Design review: a nanobody against elongation factor 1-beta

The target, elongation factor 1-beta from a Thermoplasmata archaeon: MGEVVALIRVMPKDILDEAGMEKLKSRIEGRIKEPARLERMEVKDIAFGIKAINVTVVVPDAAGGADLVAESLSKIDEVESAEVVDVGRL

The starting nanobody: QVQLQESGGGLVQAGGSLRLSCAASGSISSNSIMGWYRQAPGKEREFVAGIFGTRLTNYADSVKGRFTISRDNDTVYLQMNSLKPEDTAVYYCAAVPLDTPYSTEDDAYWGQGTQVTVSS

Here is the predicted structure of the unmutated complex.
Amino acid sequence: MGEVVALIRVMPKDILDEAGMEKLKSRIEGRIKEPARLERMEVKDIAFGIKAINVTVVVPDAAGGADLVAESLSKIDEVESAEVVDVGRL
Amino acid sequence: QVQLQESGGGLVQAGGSLRLSCAASGSISSNSIMGWYRQAPGKEREFVAGIFGTRLTNYADSVKGRFTISRDNDTVYLQMNSLKPEDTAVYYCAAVPLDTPYSTEDDAYWGQGTQVTVSS
Repeated sequence: MGEVVALIRVMPKDILDEAGMEKLKSRIEGRIKEPARLERMEVKDIAFGIKAINVTVVVPDAAGGADLVAESLSKIDEVESAEVVDVGRL
Repeated sequence: QVQLQESGGGLVQAGGSLRLSCAASGSISSNSIMGWYRQAPGKEREFVAGIFGTRLTNYADSVKGRFTISRDNDTVYLQMNSLKPEDTAVYYCAAVPLDTPYSTEDDAYWGQGTQVTVSS
């Protein structure tokens, strides 16, 4: 069974200070459960001082695996959107 | 191709209000960051405000509490209250599509600008 690496862009609902961003990262980490694995989180400054969290996960190569992680992250109260923006095989 | 058109600029006395609008022609992703820059004569273009979704907003310190950015789909608005002569500038709308993991402000679409003049 193969695995894929997925990049999920998470956009918060509000501008967060450093403490708020660390709390959101912790909530994201807590939502990623077997068989998914969190590889990386990186805060990205995109435009106009608005930041995203780029979340890199590894999931089994099964239909909808990365999308299920993104859907779970989108349900976090502080998250406006979570979308898979890149996928690659391992 | 996306083109942005600003409207709502004009001449107003200090303490007054204006509301700018920016409408996209063509299709722009709802998954975009939109915002406003301004440029006064002889100065560099200055960030004013940005928005993603309906609530994720950011403001330059010089306009916080006086300006409010809002968005309805592909139209972004800037409500400018308590205007000061130093707010005089050409205001430019911008939109950054988030279609790829590599999108940045350098990928922005820009409008042609609308003049705001605040007299004392």

The site combines strand residues, including R9, M11, I46, I50, E80 and E83, with loops carrying K13 to I15 and F48. Binder I33, Y37 and F47 surround target F48, CDR2 lies along target M11 to I15, and the CDR3 backbone hydrogen-bonds to target R9 and I46. Numbering is sequential along each chain, not an antibody scheme. Every structure and binding outcome here is computed, not measured.

Round 1. CDR2 takes F to W at position 52, L to I at 56 and N to V at 58. Predicted affinity is sharply reduced. L56 spans target P12 to I15 and I50, whereas I56 keeps only K13, without the backbone hydrogen bond. W52 loses target E80, and V58 cannot replace asparagine's hydrogen bond to the target F48 backbone.

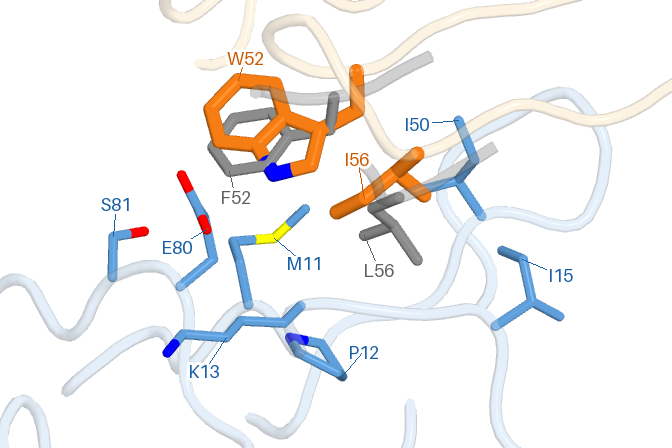
L56I and F52W near target M11, K13 and I15, with old side chains gray, new ones orange and target residues blue. In every panel, a dashed line is a polar contact in that particular model; the description keeps to bonds found in a majority of the models.

Round 2. Changing I to F at position 33 and M to Q at 34 in CDR1, with S to W at 103 in CDR3, greatly weakens predicted binding. The variant has no reliable placement. Binder I33 normally sits against target I46, F48 and I50, so a ring may crowd that patch, but no mutation is isolated.

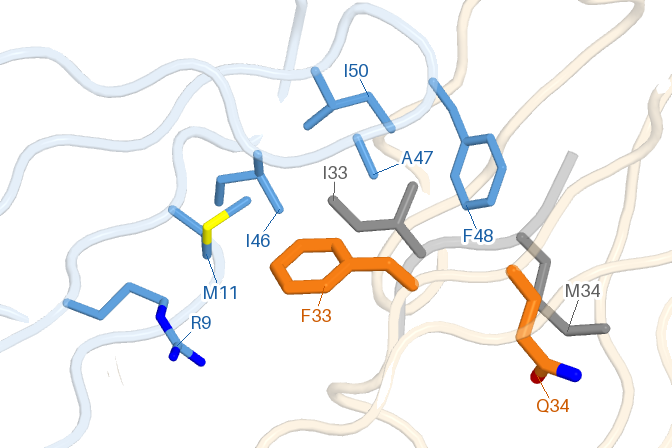
I33F and M34Q with target I46, F48 and I50.

Round 3. With F to L at position 52, L to D at 56 and L to F at 98, modelled binding deteriorates badly. Again the docking is uncertain. Aspartate is plausibly a poor fit where binder L56 meets target I15, I50 and the acidic D14.

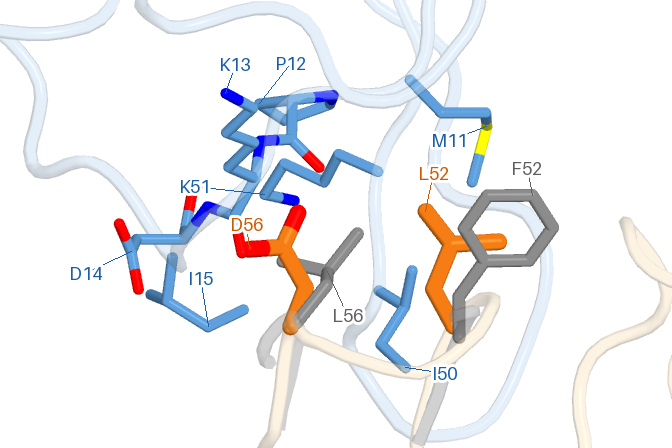
L56D and F52L, overlaid on the earlier pose, with target M11, D14, I15 and I50.

Round 4. N to T at position 31, F to K at 52 and S to R at 103, placed in the best design so far, shift predicted binding very unfavorably. T31 loses the hydrogen bond to target E83. K52 retains target M11 but forms no salt bridge with E80, and binder R55 loses its bridge to target D14.

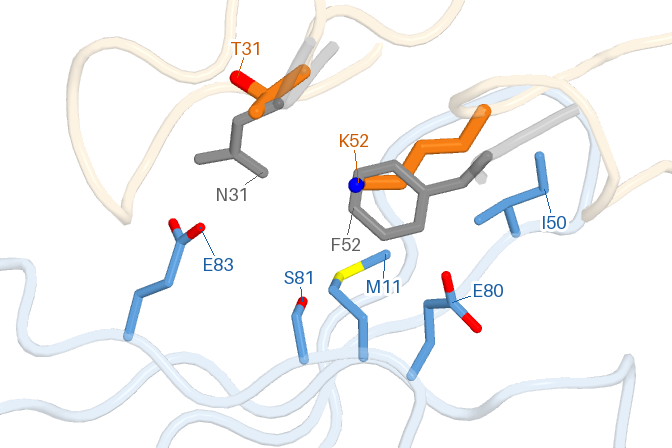
F52K and N31T with target M11, E80 and E83.

Round 5. After I to A at position 33 and G to S at 53, predicted affinity is reduced. S53 gains a hydrogen bond to target E80, but the short A33 gives up target I46 and I50, probably leaving the patch underfilled. Binder R55 also loses target D14 and sits near the like-charged K13.

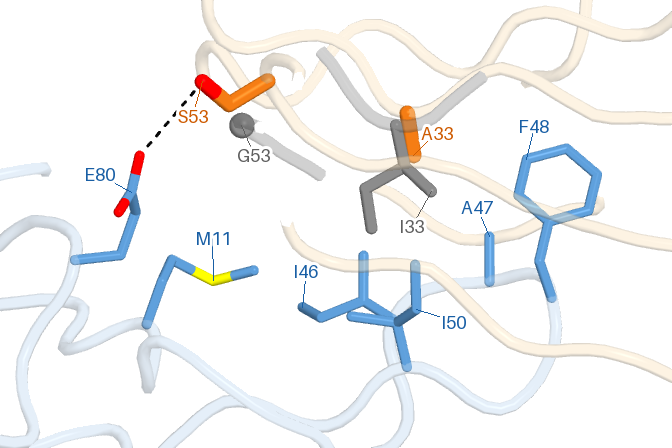
I33A and G53S with target I46, F48, I50 and E80.

Round 6. Changing N to E at position 31 and G to M at 50 substantially weakens modelled binding. A hydrogen bond to target E83 becomes a likely repulsion between acids. Binder M50 reaches target F48, but may intrude on space that glycine leaves open.

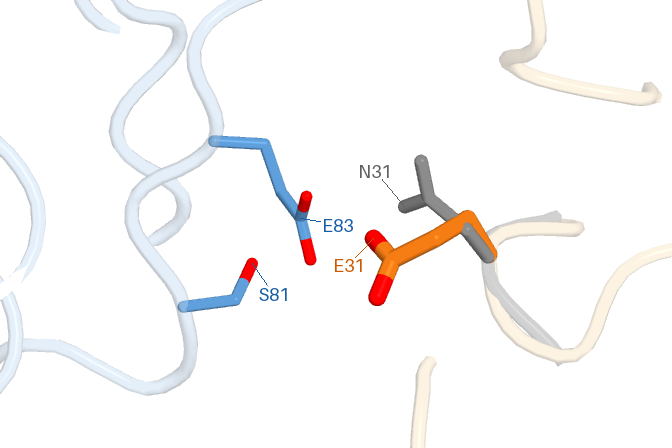
N31E beside target S81 and E83.

Round 7. With L to M at position 56 and T to W at 100, predicted binding deteriorates. M56 keeps most of leucine's neighbors but loses target K13, backbone hydrogen bond included. W100 preserves the backbone bond to target R9, yet its ring adds no contact. The starting sequence remains the best design so far.

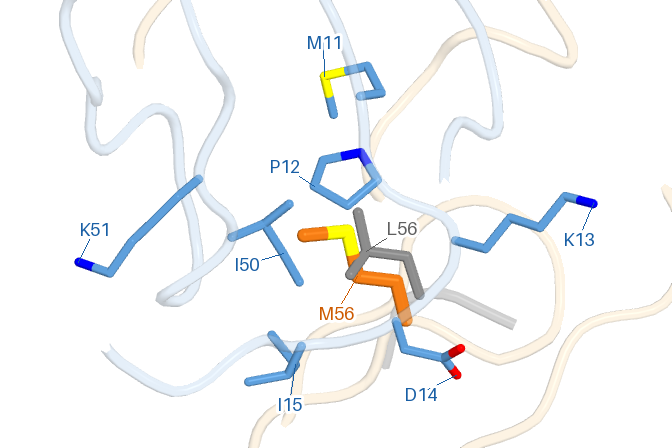
L56M with target P12, K13, D14, I15 and I50.

Round 8. T to P at position 54 and D to N at 107 shift predicted binding favorably, and both are carried forward. P54 rests against target E80, where threonine makes no lasting contact, and may stiffen CDR2. Position 107 stays off the interface, though losing an acid could suit this acidic target. Neither earns the credit alone.

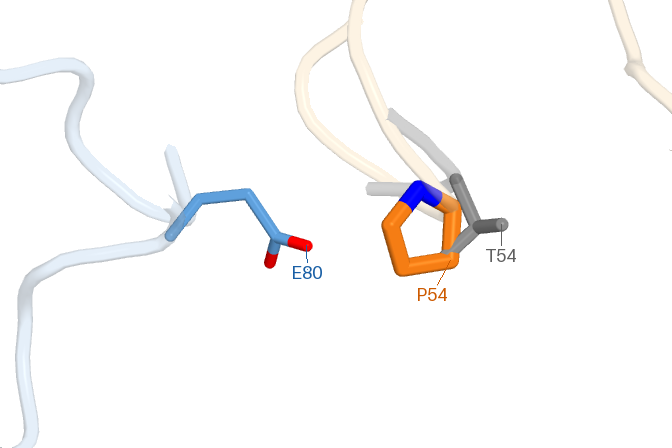
T54P beside target E80.

Round 9. Predicted affinity after P to Q at position 54 and L to F at 98 is much reduced. Q54 lets go of target E80, and neighboring binder R55 loses close contact with target K13 and D14, consistent with proline shaping the loop. F98 keeps target R9 and M11 and adds I46, so its contacts show no obvious fault.

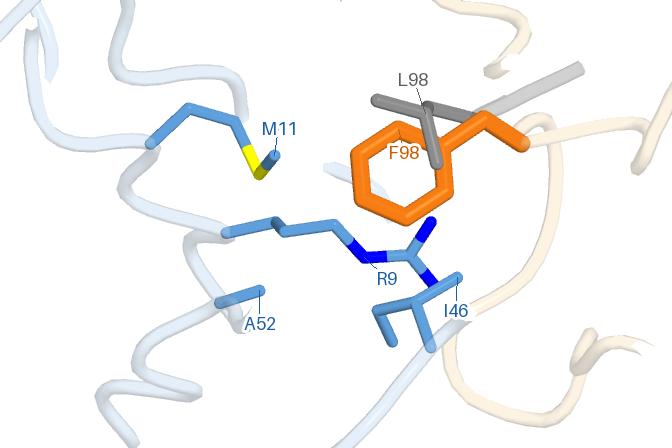
L98F with target R9, M11 and I46.

Round 10. Changing I to L at position 33 and T to S at 104 strengthens predicted binding, and both join the best design so far. L33 trades target M11 for A47 while holding I46, F48 and I50, so its different branching may fit that patch better. Either residue at 104 only grazes target I46.

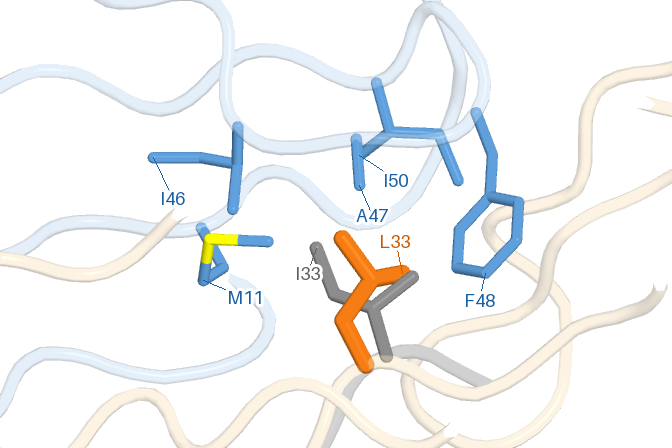
I33L with target M11, I46, A47, F48 and I50.

Round 11. With P to N at position 54, P to L at 101 and S to R at 104, modelled binding deteriorates sharply. L101 adds target L7, and R104 makes little contact. N54 repeats the glutamine pattern: target E80 is released and binder R55 loosens from target K13 and D14.

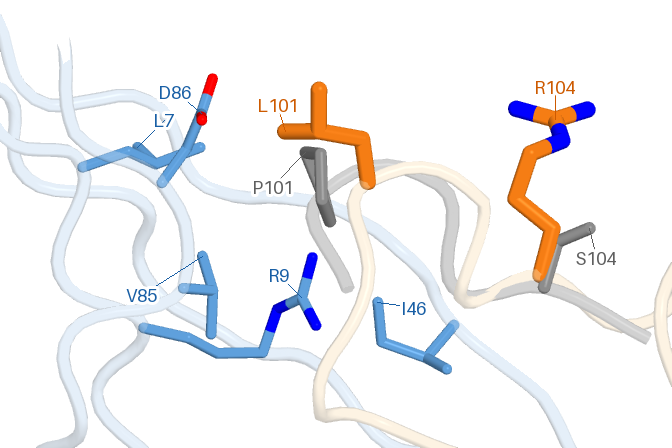
P101L and S104R with target L7, I46 and D86.

Round 12. G to T at position 53 and Y to D at 102 leave predicted binding about where it was, and neither is kept. T53 meets target E80 as binder P54 leaves it, apparently an exchange rather than a gain. Position 102 has no stable contact either way.

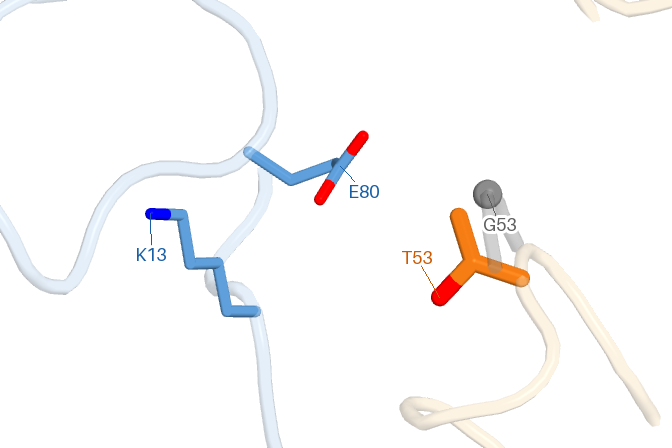
G53T with target K13 and E80.

Round 13. After A to Y at position 94 and E to W at 105, both in CDR3, predicted affinity falls steeply. Y94 presses against target F48, while W105 only brushes it and moves off target I46 and A47. The space around F48 may not accommodate these large rings.

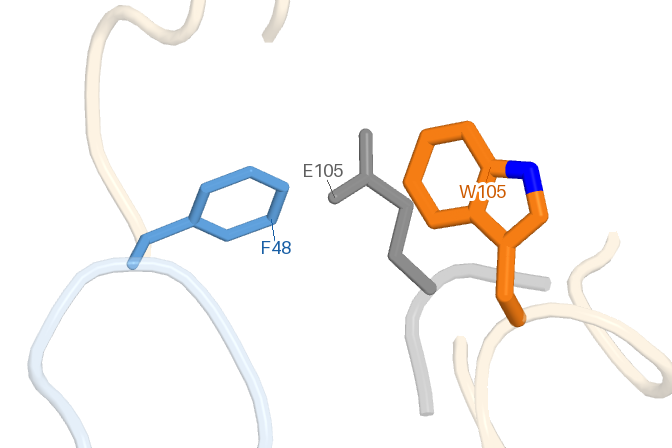
E105W beside target F48.

Round 14. Changing D to L at position 99 and T to S at 100 leaves modelled binding essentially unchanged, so neither is kept. L99 gains contact with target E83. S100 retains the hydrogen bond to target R9, as expected for a bond made through the backbone.

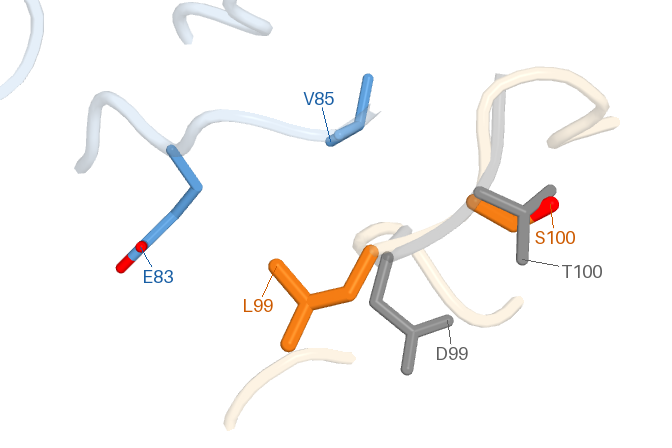
T100S and D99L with target E83 and V85.

Round 15. With G to L at position 50 and T to M at 57, predicted binding deteriorates markedly. Binder L50 reaches target A47 and F48 just as binder L33 loses both, suggesting competition for the same space. M57 only skims target I15 and I50.

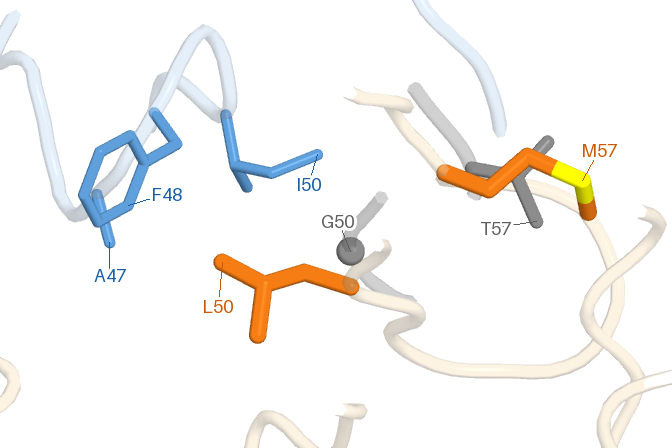
G50L and T57M with target A47, F48 and I50.

Round 16. G to T at position 53, D to L at 99 and S to A at 103 shift predicted binding favorably, and all are carried forward. T53 meets target E80 and L99 meets E83. A103 gives up serine's hydrogen bond to target R9 but stays against I46, a nonpolar neighbor suited to a methyl group. T53 and L99 each appeared in a neutral round, so the gain could come from A103 or from the combination.

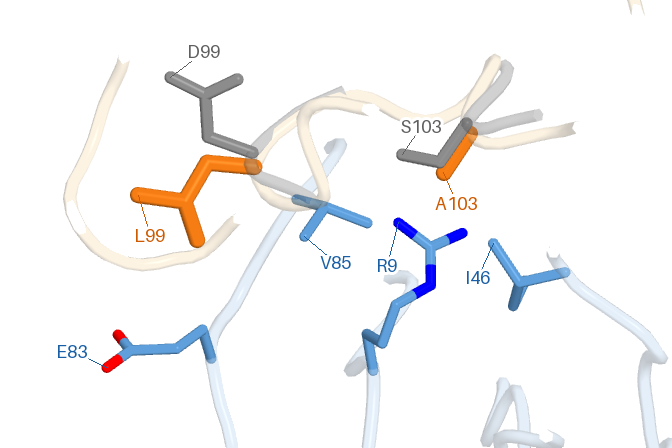
S103A and D99L with target R9, I46, E83 and V85.

Round 17. Predicted affinity after L to A at position 33, F to Y at 52 and E to I at 105 is reduced. Y52 swaps target E80 for a hydrogen bond to S81, and I105 keeps the backbone bond to target I46 while adding A47 and F48. As in round 5, however, A33 retains only target F48, again suggesting an underfilled patch.

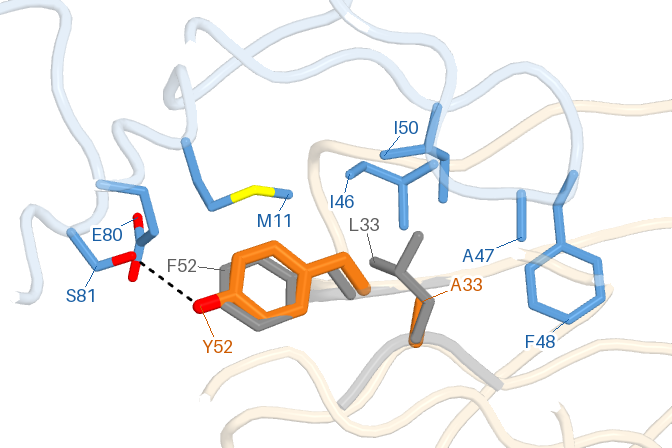
F52Y and L33A with target M11, I46, F48, I50 and S81.

The best design overall comes from round 16, with a confidently modelled interface and far better predicted binding than the start. It carries L33, T53, P54, L99, A103, S104 and N107.

Its sequence: QVQLQESGGGLVQAGGSLRLSCAASGSISSNSLMGWYRQAPGKEREFVAGIFTPRLTNYADSVKGRFTISRDNDTVYLQMNSLKPEDTAVYYCAAVPLLTPYASEDNAYWGQGTQVTVSS

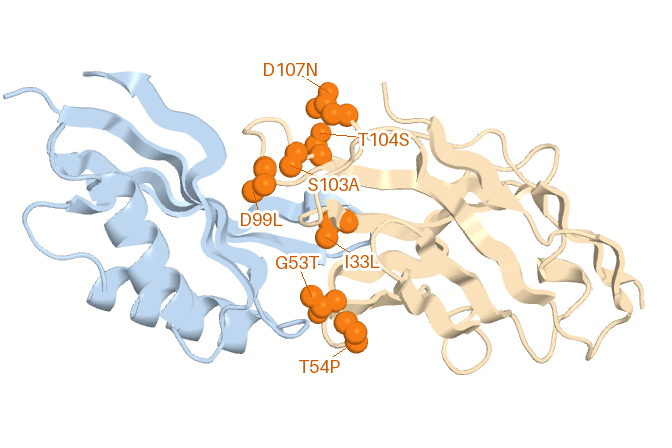
The final complex, with target pale blue, binder pale orange and side chains changed from the start as orange spheres.

The predictions favor a close nonpolar fit around target I46, A47, F48 and I50: leucine at binder position 33, aromatics at 37 and 47, and small residues at 50, 94 and 103. In CDR2, they favor F52 against target M11, T53 against E80, proline at 54, R55 paired with D14, L56 across the P12 to I15 loop, and N58 bonded to the F48 backbone. In CDR3, they favor L98 against target R9 and M11 and L99 against E83, with backbone hydrogen bonds from binder 98 and 100 to target R9 and from binder 105 to target I46.

They disfavor alanine or phenylalanine at binder position 33, added bulk at 50, 94 or 103, an acid at 31 facing target E83, and the replacements tried for binder F52, P54 and L56. Because mutations always come in groups, each preference is an inference. Throughout, an added contact is no guarantee of better predicted binding, especially when existing ones are displaced.